# Designing a minibinder for a DUF370 protein

The target is a DUF370 domain-containing protein from Mitsuokella.

Target sequence: MFLHLGSGVSVRTKDVIAIHDYTLFAAGDGIDYFGRLKEKKKIVDVTGGEDEPKSLVLTADLAYLSILSATTLANRTRLAWDKG

Starting binder: HRLRARIKVGGKENYLLFRRFSEEAKETAIEILAIAYSQGVEEIEAESDDEEFFEEAVRKAKEKAKSR

Co-folded model of the target and the binder:
Amino acid sequence: MFLHLGSGVSVRTKDVIAIHDYTLFAAGDGIDYFGRLKEKKKIVDVTGGEDEPKSLVLTADLAYLSILSATTLANRTRLAWDKG
Amino acid sequence: HRLRARIKVGGKENYLLFRRFSEEAKETAIEILAIAYSQGVEEIEAESDDEEFFEEAVRKAKEKAKSR
């Protein structure tokens, strides 16, 4: 099962550990956390570069910036969630 | 073992979707929850097969948010 993040990028649903509204990382301690991800080169921008991200999708290895909302992405993962 | 959590901060939704309880997953949960607490978390709704995992993550997140 794959979760589509935009710009032709997909991740395995089982690898997703967190889905966040991007604004969590736009202030306070969230900025520091995001900066650490950038320093470790763990961020993949799948917005296409011109749009502001709406969500950050975290896997074990990487964090993906997507123009799809956290609610939209979470609803897509609920098919696997609801079956459990 | 699974943890599903919905966390509301600043009117926005955030989700933890762990399918395995690893040390890396716990550390990630602690980091995210600490950020949420520092920004004034409004709601937390969670379901877990391992209540102790989530309770420990919340406790450590609160400590981390306080030590700022």

All structures and binding outcomes here are computed predictions, and none comes from an experiment.

## 1. Mutant R19S/S38L

Problem: What does R19S/S38L, in a binder loop and the first helix, do to the starting design?

Solution: The modelled interface holds steady, so the start remains the incumbent. Ser19 only grazes target Lys14, where arginine rested, while Leu38 gains contact with target Asp29. These effects may offset each other.

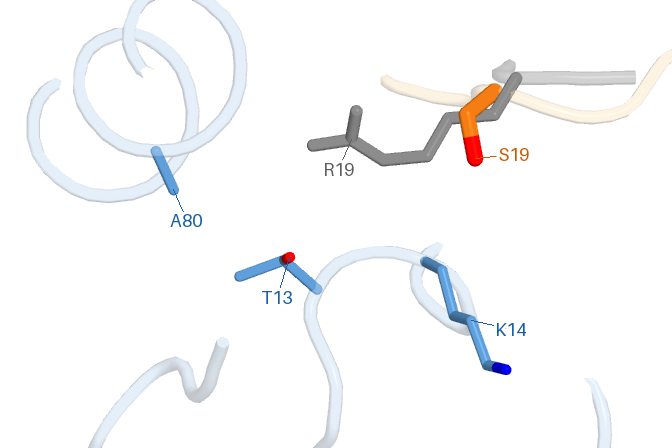
R19S near target Thr13, Lys14 and Ala80, with the old side chain gray, the new one orange and target residues blue. Dashes in these pictures mark polar contacts in a single prediction; the text follows the consensus of the predictions, so the two can differ.

## 2. Mutant V9Q/Y15S

Problem: How does V9Q/Y15S, spanning the binder's first two strands, fare?

Solution: The modelled interface deteriorates. Serine gives up the tyrosine's packing against target Ile19, Ala70 and Ala74, and its backbone pairs with target Asp21 instead of Ile19. Gln9 hardly reaches target Leu24, so either loss of nonpolar contact could be responsible.

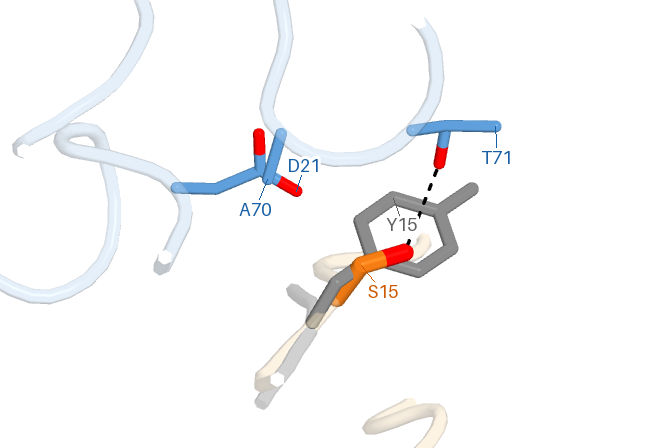
Y15S near target Asp21, Ala70 and Thr71, with the old binder overlaid on the new pose.

## 3. Mutant Y15F/L16K

Problem: What follows from Y15F/L16K in the second strand?

Solution: This pair makes the modelled interface deteriorate. The binder shifts, and Phe15 retains target Ala74 but loses Ala70 and the backbone pairing with Ile19. Lys16 lies against target His20. The missing hydroxyl, the added charge or both may matter.

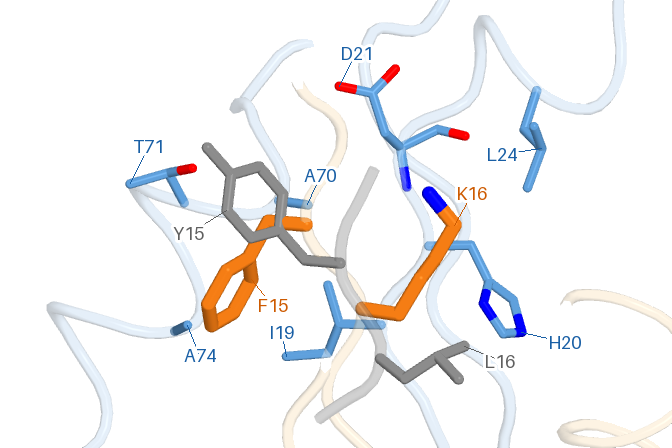
Y15F/L16K near target Ile19, His20 and Ala74, with the old binder overlaid on the new pose.

## 4. Mutant Q39V

Problem: Does Q39V in the first helix make a difference?

Solution: The modelled interface stays about level. Valine cannot make glutamine's side-chain hydrogen bonds to the backbone of target Leu24 and Ala27, but new salt bridges elsewhere, to target Lys40 and Lys41, may compensate.

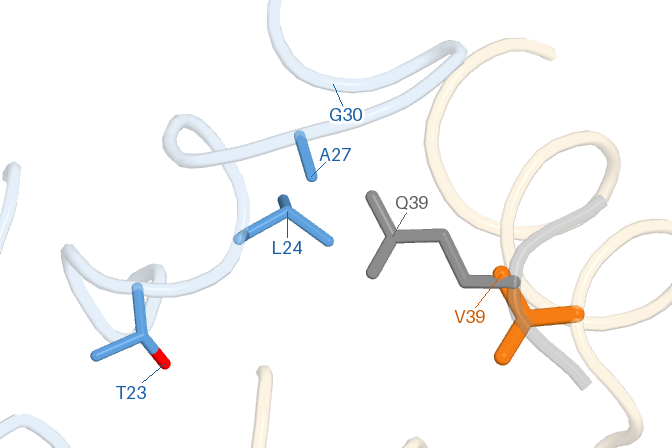
Q39V beside target Leu24, Ala27 and Gly30.

## 5. Mutant V9I/L16K

Problem: What happens with the strand mutations V9I/L16K?

Solution: Relative to the incumbent, the modelled interface deteriorates. Ile9 only brushes target Leu24. Lys16 meets target His20 while binder Asn14 loses its hold there, suggesting competition, and binder Tyr15 loses its backbone pairing. Both mutants carrying L16K fare poorly, though neither isolates it.

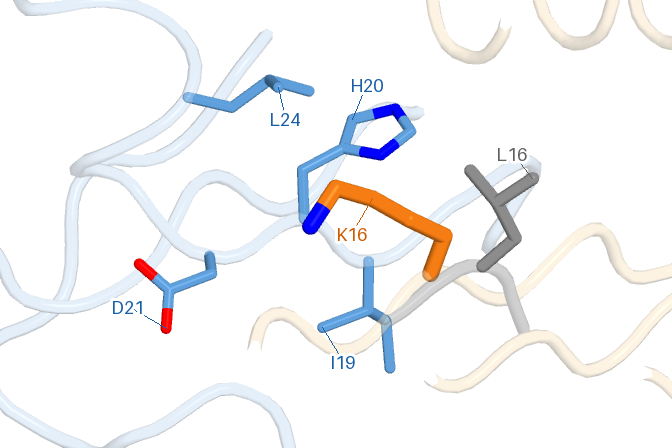
L16K near target Ile19 and His20, with the old binder overlaid on the new pose.

## 6. Mutant K12L/L16E

Problem: How does the second strand respond to K12L/L16E?

Solution: The modelled interface deteriorates sharply. The binder moves, neither new residue keeps a stable contact, and binder Asn14 loses its hydrogen bond to target His20. Removing a positive charge and adding a negative one may suit the region around target Asp21 poorly.

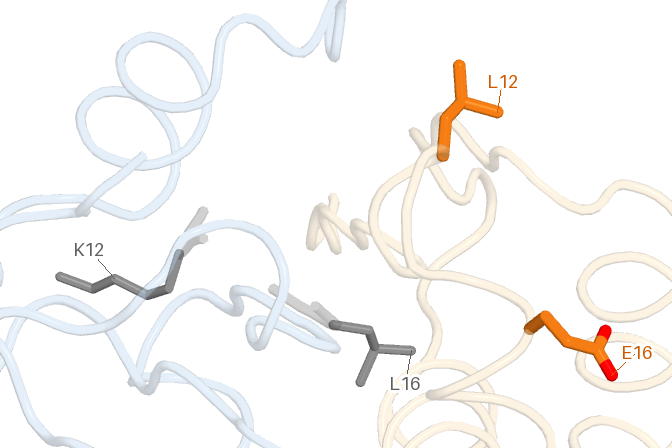
K12L/L16E, with the old binder overlaid on the new pose.

## 7. Mutant R19L/I35P

Problem: What comes of R19L/I35P, in the loop and first helix?

Solution: Here the modelled interface deteriorates. Leu19 preserves contact with target Lys14, but Pro35 keeps only target Tyr33, where isoleucine also covered Leu24, Asp29 and Gly30. Proline, which also tends to disrupt helices, is the likelier cause.

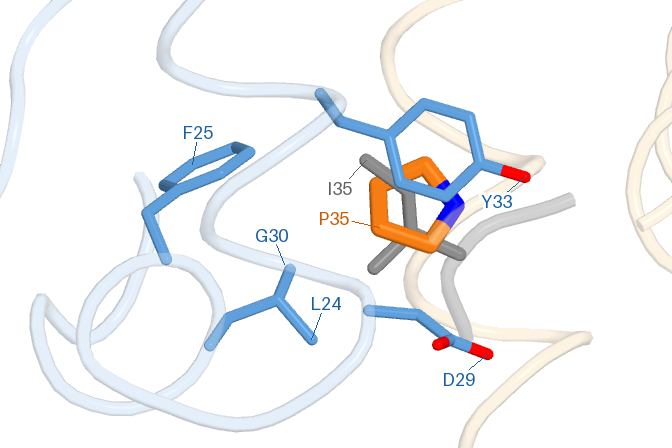
I35P among target Leu24, Asp29, Gly30 and Tyr33.

## 8. Mutant N14I

Problem: What does N14I do alone in the second strand?

Solution: The modelled interface comes out much the same. Asparagine's hydrogen bonds to target His20 and the Asp21 backbone disappear. Isoleucine still rests on His20 and adds target Leu24, apparently an even trade of polar for nonpolar contact.

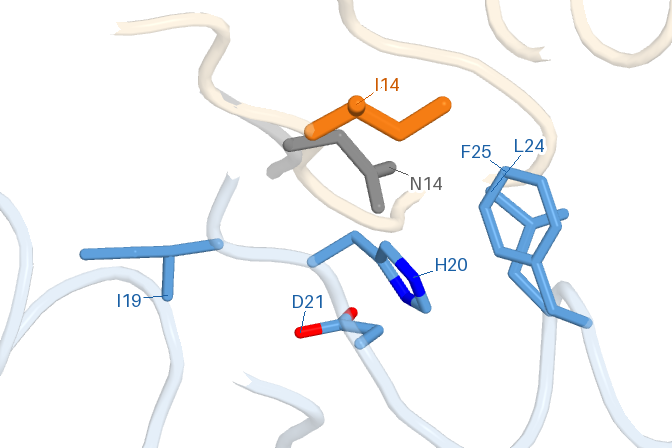
N14I beside target His20, Asp21 and Leu24.

## 9. Mutant I35F/S38G

Problem: How does the first helix take I35F/S38G?

Solution: The modelled interface deteriorates. Phe35 meets the same target residues as isoleucine, and Gly38, like serine, scarcely reaches target Asp29. These contacts leave the result unexplained, though the ring's bulk or glycine's flexibility could unsettle the helix.

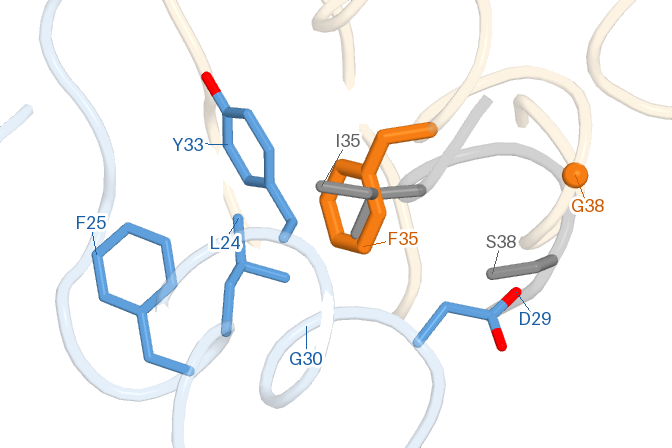
I35F/S38G near target Leu24, Asp29 and Tyr33.

## 10. Mutant K12G

Problem: What is the effect of K12G in the second strand?

Solution: The modelled interface improves, and this mutant becomes the incumbent. Lysine's packing against target Asp21 fades, while binder Arg2 reaches target Trp81 and binder Arg4 forms a salt bridge with target Asp82. Glycine's backbone freedom may let the strands settle differently.

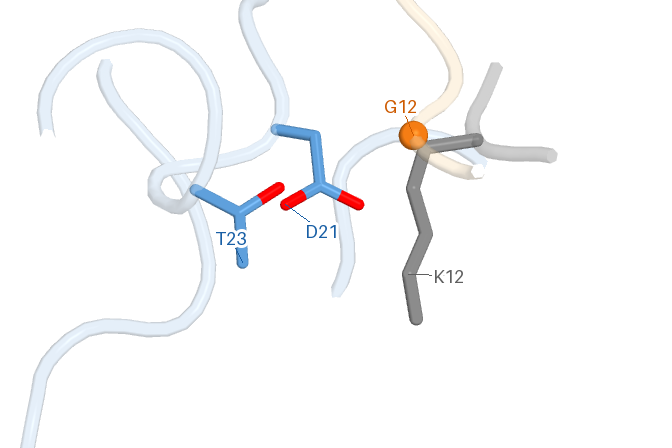
K12G beside target Asp21 and Thr23.

## 11. Mutant K8R

Problem: Does K8R in the first strand matter?

Solution: The modelled interface is essentially unchanged. The charge is conserved, and neither side chain makes lasting contact with the target.

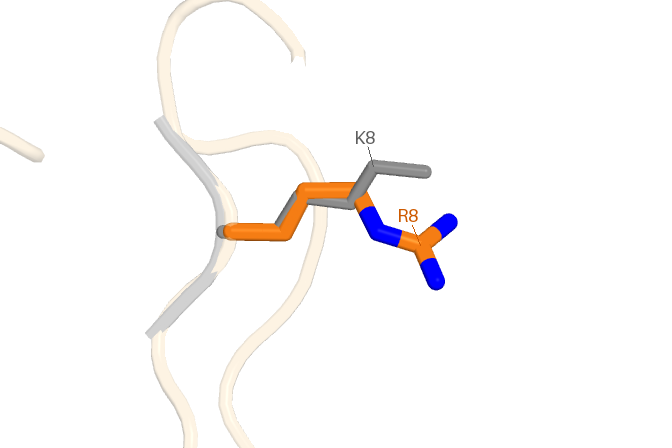
Close-up of K8R on the binder.

## 12. Mutant L17I

Problem: How does L17I, in the second strand, compare?

Solution: It leaves the modelled interface roughly even with the incumbent's. Isoleucine loses target Thr77 and Trp81 but keeps the backbone pairing with target Ile17 and the packing against Ile19 and Ala74, which seems enough to hold level.

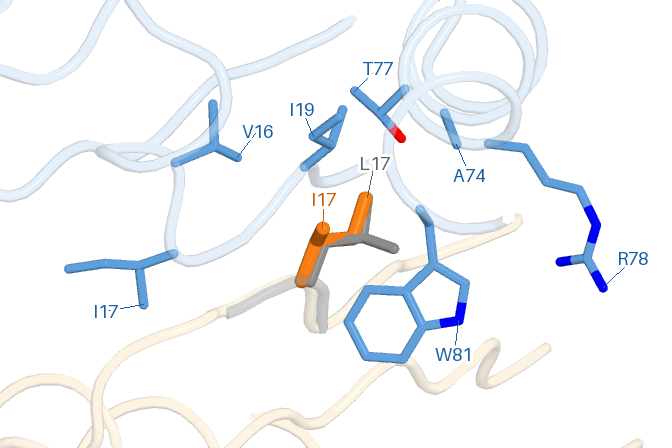
L17I among target Ile19, Ala74, Thr77 and Trp81.

## 13. Mutant R4M/R19S

Problem: What results from R4M/R19S, in the first strand and the loop?

Solution: The modelled interface improves, and both mutations carry forward. Met4 keeps target Trp81 and trades a salt bridge with Asp82 for packing against Arg78, while binder Arg2 takes over that bridge. Ser19 largely releases target Trp81. An uncharged side chain may sit more comfortably beside Arg78, but neither mutation is tested alone.

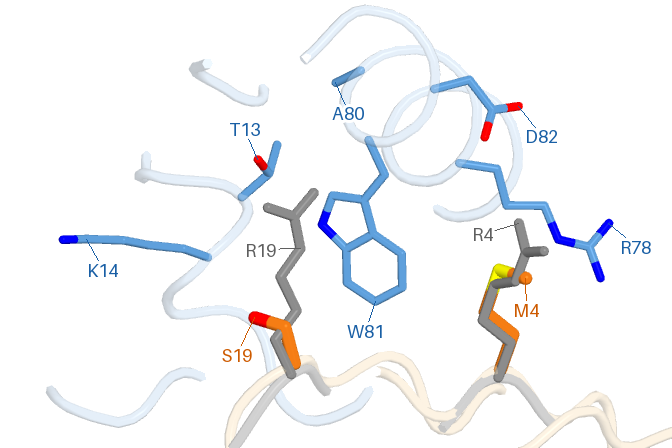
R4M/R19S near target Lys14, Arg78, Trp81 and Asp82.

## 14. Mutant Y15W/Q39N

Problem: Where does Y15W/Q39N, in the second strand and first helix, lead?

Solution: With this pair, the modelled interface deteriorates. Trp15 preserves tyrosine's packing but lacks its hydrogen bond to target Thr71. The shorter Asn39 loses glutamine's bond to the backbone of target Asp29. Either polar loss could contribute.

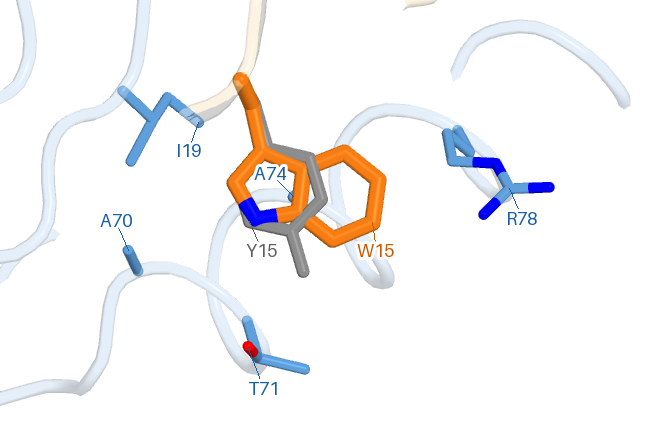
Y15W beside target Ala70, Thr71 and Ala74.

## 15. Mutant E13Y/K64A

Problem: What about E13Y/K64A, in the second strand and second helix?

Solution: The modelled interface neither gains nor loses appreciably. Tyr13 pairs with target Asp21 through its backbone, as glutamate did. Ala64 removes a positive charge near target Arg36, without evident net benefit.

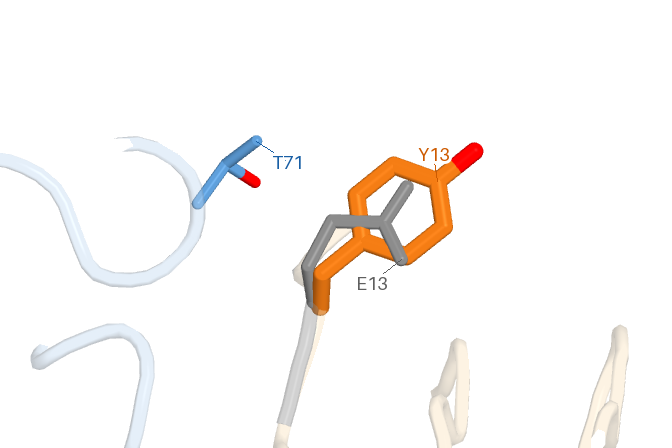
E13Y near target Thr71.

## 16. Mutant L17F/E51P

Problem: How does L17F/E51P, in the second strand and second helix, turn out?

Solution: The modelled interface improves, giving a new incumbent. Phe17 keeps leucine's contacts and adds target Val16 and Arg78, suggesting that the ring fills this largely nonpolar site more fully. Binder position 51 has no stable target contact before or after, although proline could help indirectly.

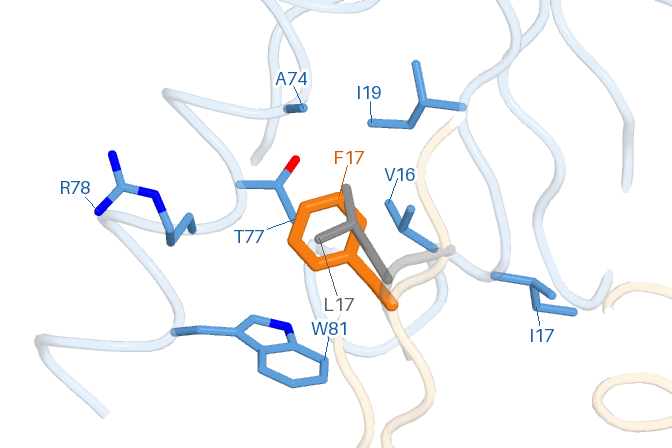
L17F among target Val16, Ile19, Arg78 and Trp81.

## 17. Mutant F17Y/E31D

Problem: What does F17Y/E31D do in the second strand and first helix?

Solution: The modelled interface deteriorates, with no clear cause in the contacts. Tyr17 keeps the ring's packing and adds a hydrogen bond to the backbone of target Ala74, while Asp31 still engages target Tyr33 and Arg36. Burying a hydroxyl or shortening the acidic side chain may carry a cost.

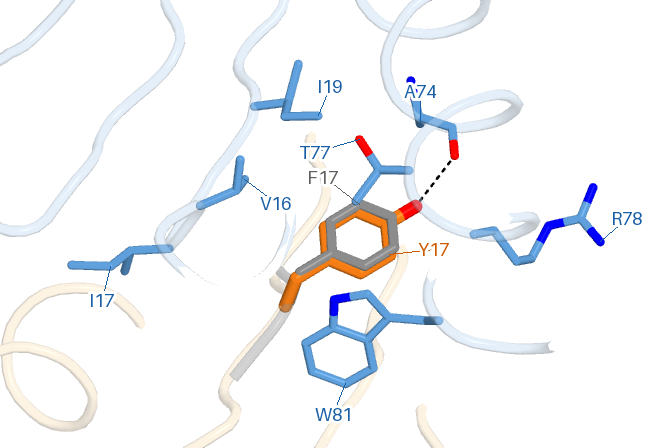
F17Y among target Ile19, Ala74 and Trp81.

## 18. Mutant R2K/N14I

Problem: What happens with R2K/N14I, near the N-terminus and in the second strand?

Solution: The modelled interface deteriorates greatly. Lys2 retains arginine's contacts with target Trp81, while Ile14 gains target Leu24 but loses the hydrogen bond to His20. The binder's first helix also sheds contacts with target Ile17, His20 and Lys40. N14I was neutral in the starting design, so the cause may be R2K, the combination or the changed background.

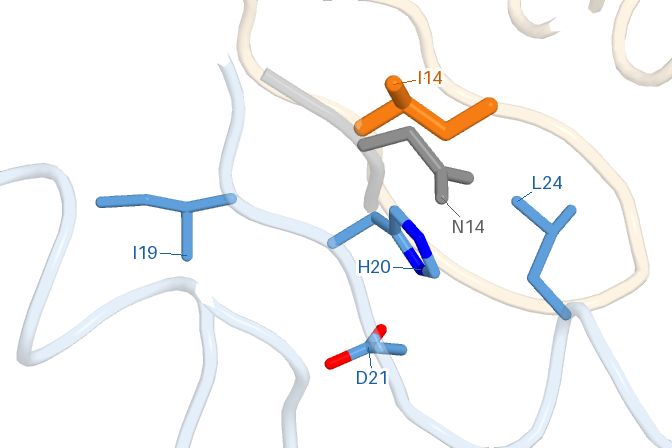
N14I beside target Ile19, His20, Asp21 and Leu24.

## What the target wants from a binder

The best design is mutant 16, which carries R4M/K12G/L17F/R19S/E51P. Its modelled interface improves greatly on the start and is predicted with confidence.

Final binder: HRLMARIKVGGGENYLFFSRFSEEAKETAIEILAIAYSQGVEEIEAESDDPEFFEEAVRKAKEKAKSR

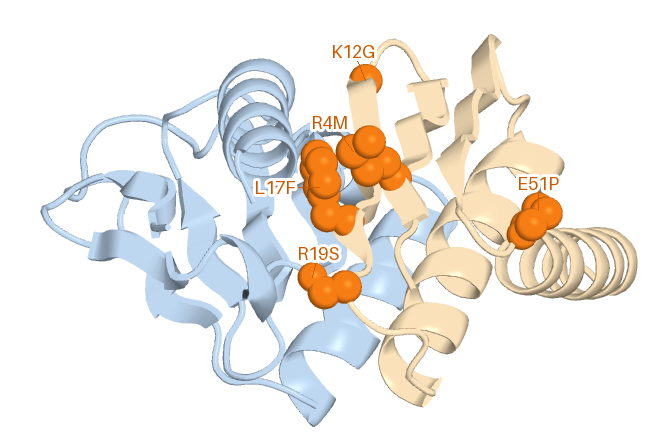
The final complex, with the target pale blue, the binder pale orange and side chains that differ from the start as orange spheres.

The predictions favor a strand whose positions 13, 15 and 17 pair with the backbone of target Asp21, Ile19 and Ile17. Along it, they favor Asn14 against target His20, Tyr15 with its hydroxyl at target Thr71, and the nonpolar ring of Phe17 between target Ile19 and Trp81. Glycine helps at binder position 12, and Met4, introduced with Ser19, covers target Arg78 and Trp81.

On the binder's first helix, nonpolar Ile32 and Ile35 cover target Leu24, while acidic Glu24, Glu27 and Glu31 pair with target Lys41, Lys40 and Arg36, respectively.

The predictions disfavor binders with a charge at position 16, a replacement for Tyr15, or proline or phenylalanine at 35, as well as F17Y/E31D and R2K/N14I. All these cautions come from paired mutations, so the share of each substitution remains uncertain.